Mutating a nanobody against a VCBS repeat-containing protein

The target is a VCBS repeat-containing protein from the Bacteroidota/Chlorobiota group, possibly just one domain of it: MRVFIFLLILLPVNGLAQELPEWARQRLKAHENIFEVNNDFNPIFYVADFDGDDIPDIAIAVKNKLRDNMSGIIFYLGNETYFLAGGANGFGNAGGDFSWVDEWKIFDKEKTYQITFKENGDIEGDEEVLLNNPAISIRQTEGSGGLIYFNGEKFIWIHQGG

The starting binder was a 122-residue nanobody: QVQLQESGGGLVQAGGSLRLSCAASGRISSNMIMGWFRQAPGKEREFVAAVSWGGGTTYNADSVKGRFTISRDNAKNTVSLQMNSLKPEDTAVYYCAAIDLTYGTGDGYDYWGQGTQVTVSS

Backbone model:
């Protein structure tokens, strides 16, 4: 059993955009002609080990200024890679514009579920999915949603519906 | 892998115009952003303009707004920069650059051309 020591980071009193870690601020600044922080998300970022390499990563809510301000989440990983979910980058059933999202959080459990579909598109049921890394949950309150999850090779969408 | 090659640079008098072209080859995706950067002697490389390969709007640095226009031709895999009302301050090596927003590495744009010299005489 691994004991995760959760370091509680005290949030500053001032605006959320000023709370980004300096390393993440610089990563985002390198893409400032593309992205701006999306303050419609609360909080505007989460820090976790999303790719499982024991180096902190960050998920930041952004708008894509070159694609009609479409909403998305940019992941800056501690190994210096990045991935964009949404923001004009279509991402499974979550689509390319995350403007439908009104609730997002870290999902850090070892088991979850995925909706299964019949060939005609109707819901068949669900199946268990085992997780090795924390994920980002996005959804409408009491509505459709899913997880953005790094499976060891790439980020995938785990569809969970309502 | 994406390869970028600029052309169209040269010497021009202040107030004149030039059109730069960037030919892209290799794996080009609709999630790519194509852009132009420039670097004057002794200065940091600076952003000039960008356009999404998949459509949408363009974005220009304040220093070139109203004078430079970026455009793309997906059929020919090219991005162009129309530069009007040129000033001596626009003298620089101009680089075509690209970034794949889906997934990548590093801090900034991932692919770069060799550069083309633009010289604006007063």

Residues are numbered sequentially along each chain, without an antibody numbering scheme. The site on the target comprised a helical patch around His31, Asn33 and Ile34, a strand from Glu80 to Leu84, and loops bearing Leu66, Arg67, Ala88 and Asn89. The nanobody's CDR3 ran along the strand, pairing backbone to backbone, while CDR1 and CDR2 met the helical patch and loops.

All structures and outcomes here were computed, and no binding was measured. Each trial mutated the best nanobody so far, the template, and was compared with it.

The first trial was Gly106Ser/Tyr109Ser, in CDR3. Gly106 made a backbone hydrogen bond with target Glu80, while Tyr109 hydrogen-bonded to target Asn33 and lay against it and Ile34. The variant ranked far worse, with no reliable model of the complex. Losing the aromatic ring or constraining the glycine could each have been responsible.

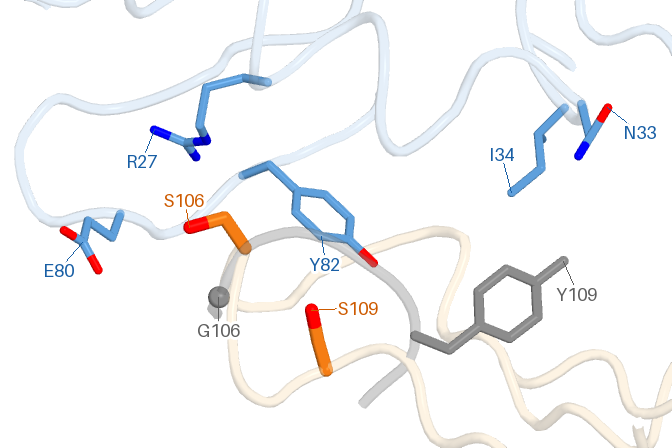
Gly106Ser/Tyr109Ser near target Asn33, Ile34 and Glu80, with old side chains gray, new ones orange and target residues blue. Here and below, any dashes link polar atoms that lie close in one sampled model; some don't hold up in repeat predictions, and the text doesn't count them.

Ile33Trp changed a CDR1 residue that rested against target Ile34 and Leu66. It scored far below the template and could not be placed with confidence. An indole was probably too bulky for the space between these aliphatic side chains.

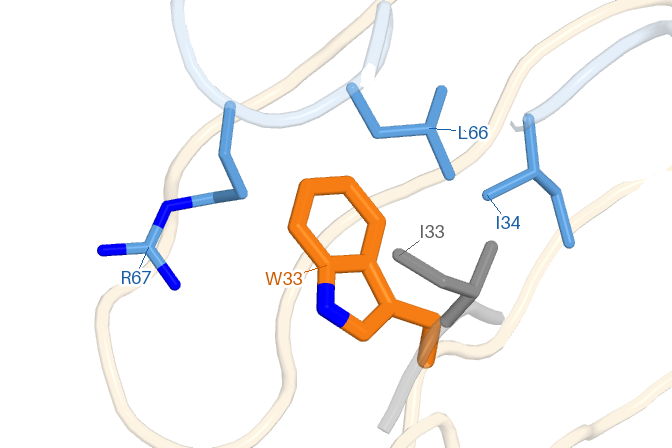
Ile33Trp with target Ile34, Leu66 and Arg67.

Next came Gly55Ser/Leu101Met. Gly55, in CDR2, only grazed target Leu66 and Arg67, whereas Leu101, in CDR3, packed against target Ile34, Phe35 and Leu84. The pair ranked better and became the template. Ser55 hydrogen-bonded to the Leu66 backbone, and Met101 shifted toward target Arg67 and Ala88, although the binder's Asn31 lost its bond to target Asn89. The added hydroxyl or the more flexible methionine may have helped, but the trial did not separate them.

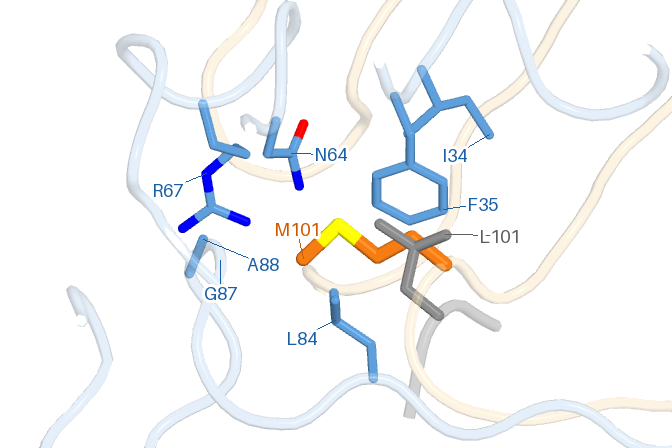
Leu101Met among target Ile34, Phe35, Arg67, Leu84 and Ala88.

Asp100Glu/Thr102Gly altered CDR3 on both sides of the methionine. Asp100 had a hydrogen bond involving backbone with target Tyr82, and Thr102 paired with the backbone of target Leu84 and touched Asn89. The result was a large predicted loss. Glu100 hardly reached Tyr82, and Gly102 kept the backbone pairing but lost Asn89. The longer acid may have fitted poorly, or the glycine may have loosened the loop.

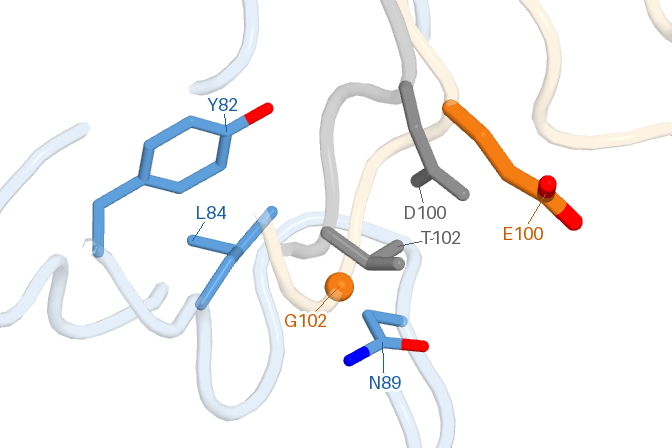
Asp100Glu/Thr102Gly beside target Tyr82, Leu84 and Asn89.

In Ser30Asp/Tyr103Glu, the CDR1 serine had been only marginally in contact with target Arg67, while the CDR3 tyrosine lay on target Phe83 and made a backbone hydrogen bond to Tyr82. This variant scored above the template and replaced it. Asp30 formed a hydrogen bond involving backbone with Arg67, and Glu103 kept the Tyr82 bond without the Phe83 packing. An acid near the arginine was plausibly favorable, though neither mutation can be credited alone.

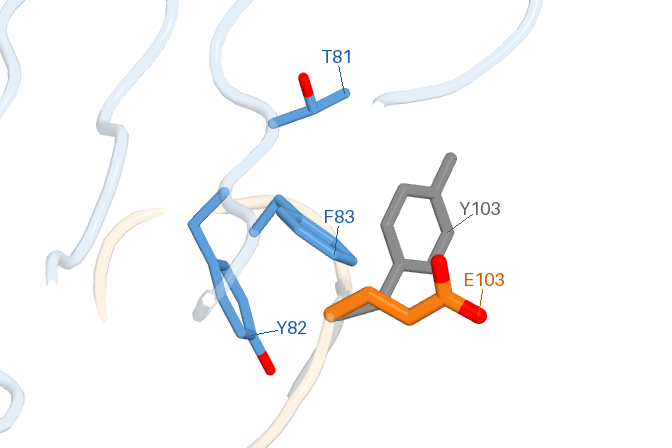
Tyr103Glu against target Thr81, Tyr82 and Phe83.

Ile99Ala shortened a CDR3 side chain that leaned on target His31 and Tyr82. It was predicted to be helpful and was carried forward. Ala99 made no persistent contact with the target, but the binder's Asn31 gained hydrogen bonds to target Arg67 and the Ala88 backbone, while a few contacts elsewhere lapsed. Removing bulk may have let the loops settle differently against the site.

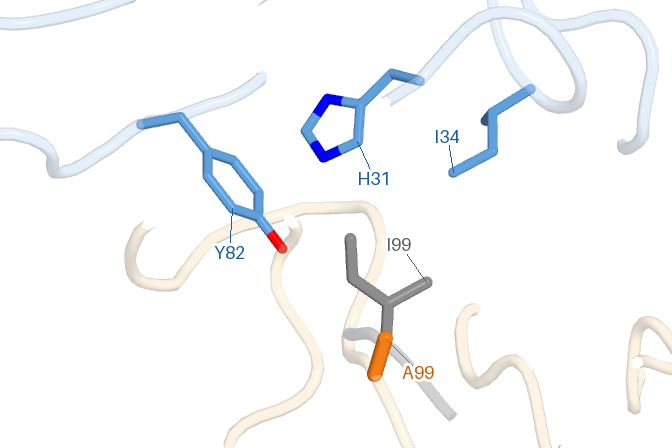
Ile99Ala near target His31, Ile34 and Tyr82.

Gly106Pro returned to the glycine that paired with the backbone of target Glu80. The design ranked far lower and gave no dependable pose. Proline lacks an amide hydrogen and restricts the backbone, and either property could have disrupted the pairing.

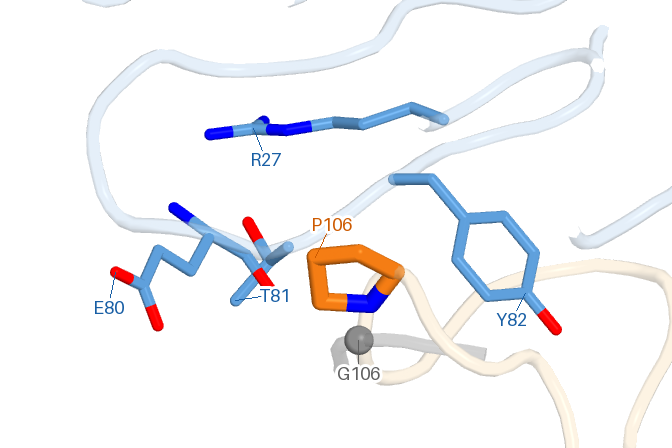
Gly106Pro beside target Glu80, Thr81 and Tyr82.

Met101Leu/Gly104Ser followed. Met101 by now sat against target Ile34 and Leu66, and Gly104 paired with the backbone of target Tyr82. Together the mutations were predicted to be very harmful, and the complex could not be modelled confidently. Since leucine had been accommodated in the starting design, I suspect the serine crowded the strand, but it was not tested alone.

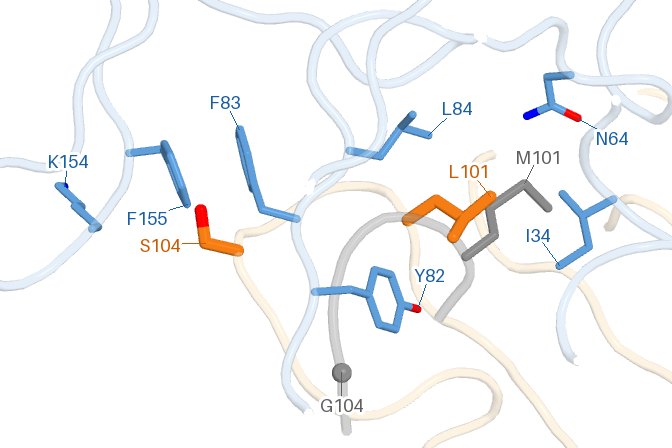
Met101Leu/Gly104Ser with target Ile34, Tyr82, Phe83 and Leu84.

Gly106Asn put a polar side chain on the residue bonded to the backbone of target Glu80. It scored far below the template. That bond survived, and the only contact lost was between the binder's Asn31 and target Ala88, which explains little. With serine, proline and asparagine all appearing in poor variants, the position seemed to need glycine's small size or conformational freedom.

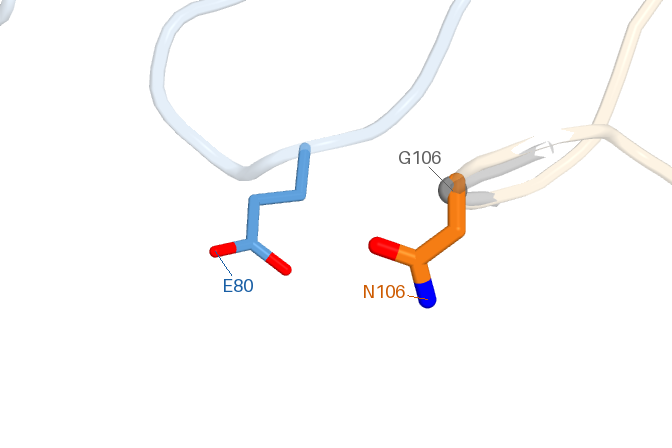
Gly106Asn next to target Glu80.

Ser52Trp/Tyr59Trp enlarged CDR2 residues that touched target Leu66 and Asn33, respectively. The variant ranked worse. Trp52 spread over target Ile34, Leu66 and Arg67, and Trp59 reached Leu66 as well as Asn33, but the binder's Ile33 and Met101 both lost Leu66. The rings apparently displaced existing packing as they added their own.

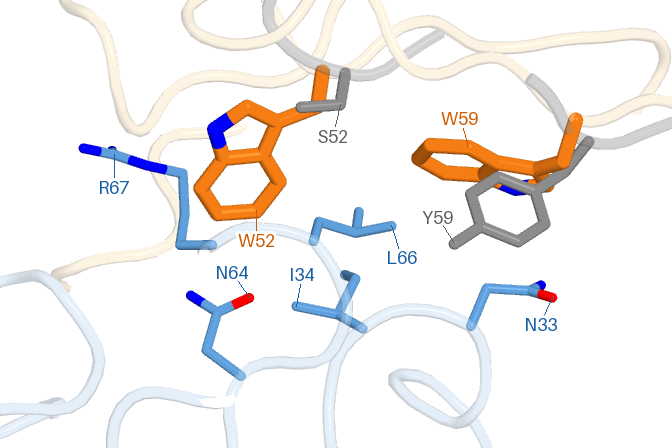
Ser52Trp/Tyr59Trp around target Asn33, Ile34, Leu66 and Arg67.

Ile33Glu/Tyr59Thr replaced the isoleucine lying on target Ile34 and Leu66 and the tyrosine lying on target Asn33. A large predicted loss followed. Both new residues touched Leu66 but gave up Ile34 and Asn33, respectively, and the binder's Asn31 lost its hydrogen bonds. A carboxylate against a hydrophobic patch was probably costly, and removing the ring may have added to the cost.

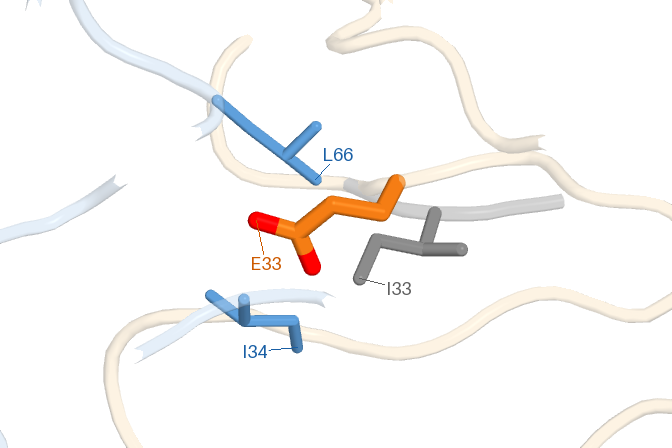
Ile33Glu with target Ile34 and Leu66.

Glu103Asp took one methylene from the CDR3 residue that made a backbone hydrogen bond to target Tyr82. It ranked far lower than the template. Asp103 touched target Phe83 but lost the Tyr82 bond, and the neighboring Thr102 stopped packing on target Leu84. Charge alone was evidently not enough, and aspartate's weaker preference for an extended backbone may have disturbed the pairing.

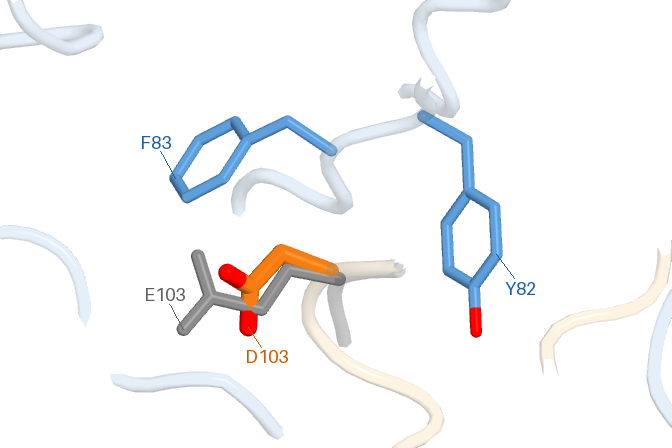
Glu103Asp beside target Tyr82 and Phe83.

Thr57Trp/Thr102Ile exchanged a CDR2 threonine that touched target Leu66 and the CDR3 threonine that paired with target Leu84 and packed on it and Asn89. This scored below the template. Trp57 found no new partner, while Ile102 kept the backbone bond and traded Leu84 packing for Phe83. Hydrogen bonds from the binder's Glu103 to Tyr82 and from its Asn31 to Ala88 disappeared, suggesting that the added bulk shifted the fit.

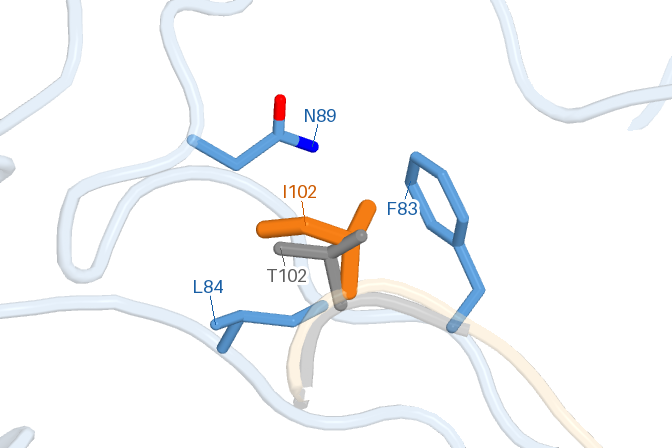
Thr102Ile among target Phe83, Leu84 and Asn89.

Glu103Gly/Gly104Phe changed adjacent CDR3 residues, both of which made backbone hydrogen bonds with target Tyr82. The design ranked far worse, and its position on the target was uncertain. As with serine earlier, a side chain at 104 may have had no room, although glycine at 103 could also have slackened the strand.

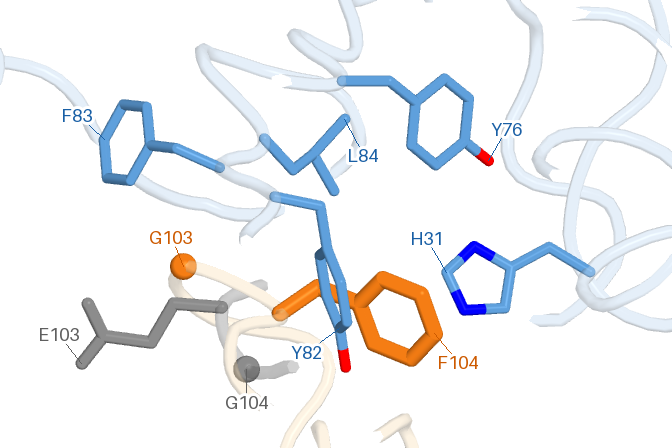
Glu103Gly/Gly104Phe overlaid on the template's pose, near target His31, Tyr82, Phe83 and Leu84.

Met101Leu/Glu103Arg involved the methionine on target Ile34 and Leu66 and the glutamate bonded to target Tyr82. The combination was predicted to be harmful. Leu101 kept only Ile34, and Arg103, like aspartate before it, touched target Phe83 and lost the Tyr82 bond. Leucine's shorter reach or the disturbed pairing could account for this. That a pose persisted with Leu101 strengthened the earlier suspicion of Ser104.

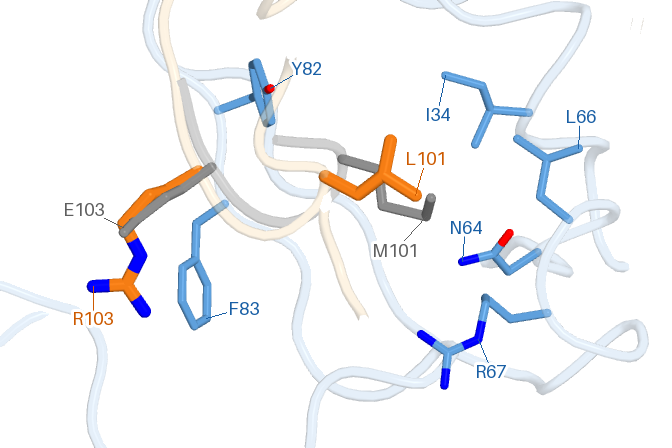
Met101Leu/Glu103Arg with target Ile34, Leu66, Tyr82 and Phe83.

Asp30Tyr replaced the CDR1 acid, which in this template only brushed target Arg67. The variant scored far below the template. Tyr30 packed against the arginine, but the adjacent binder Asn31 lost its hydrogen bonds to Arg67 and Ala88. The ring may have disrupted that polar arrangement, and it also removed a complementary charge.

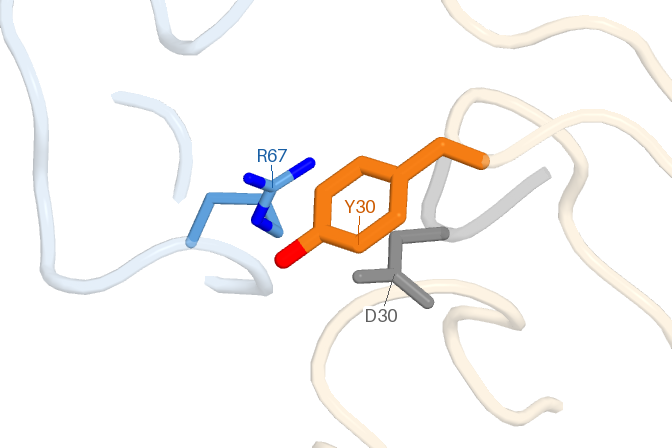
Asp30Tyr beside target Arg67.

Tyr59Phe removed the hydroxyl from the CDR2 ring resting on target Asn33. It brought a predicted gain and was kept. Phe59 held on to Asn33 and also reached target Leu66, with no contacts lost elsewhere. The less polar ring probably suited the leucine without needing extra room.

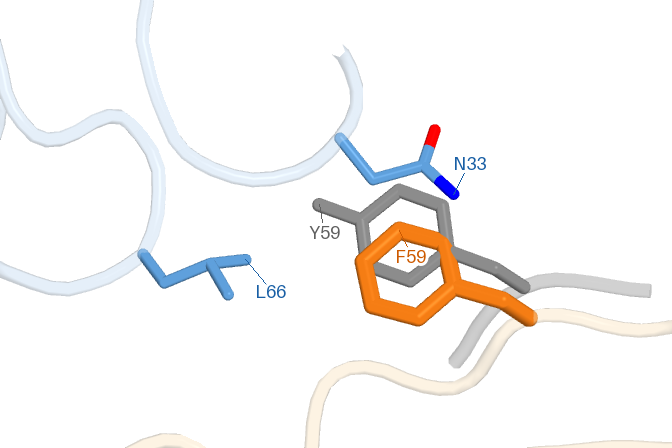
Tyr59Phe against target Asn33 and Leu66.

That variant was the best overall. It carried Ser30Asp/Gly55Ser/Tyr59Phe/Ile99Ala/Leu101Met/Tyr103Glu, ranked far better than the starting nanobody and had a confidently predicted interface.

Its sequence was: QVQLQESGGGLVQAGGSLRLSCAASGRISDNMIMGWFRQAPGKEREFVAAVSWGSGTTFNADSVKGRFTISRDNAKNTVSLQMNSLKPEDTAVYYCAAADMTEGTGDGYDYWGQGTQVTVSS

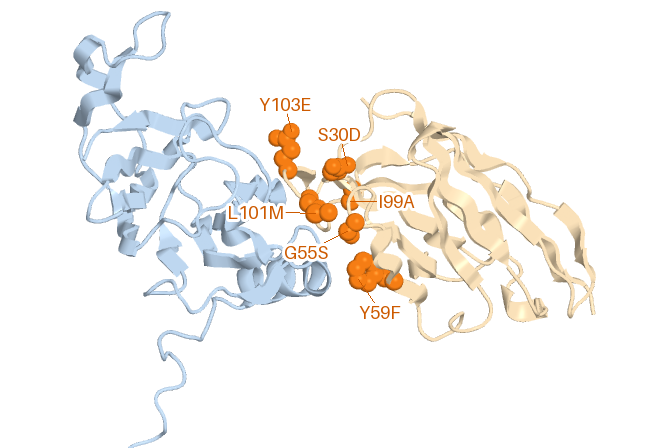
The whole final complex, with the target pale blue, the binder pale orange and side chains that differ from the start as orange spheres.

For this target, the predictions favor a CDR3 that pairs closely with the Glu80 to Leu84 strand, through binder positions 102, 104 and 106. Glycine was preferred at 106 and probably at 104, and glutamate clearly outranked aspartate at 103. Asp100 and Thr102 seem worth keeping, though both were changed only in pairs, and alanine served better than isoleucine at 99.

Over the target's Asn33, Ile34 and Leu66, the predictions favor moderately sized hydrophobic side chains, namely the binder's Ile33, Phe59 and Met101. Near target Arg67 and Ala88 they favor compact polar ones, with Asp30 beside a hydrogen-bonding Asn31. They argue against side chains on the strand-pairing glycines, a charge at binder position 33 and an aromatic ring at 30. Bulk added simply to cover more surface is also best avoided, since every variant that introduced a tryptophan ranked below its template.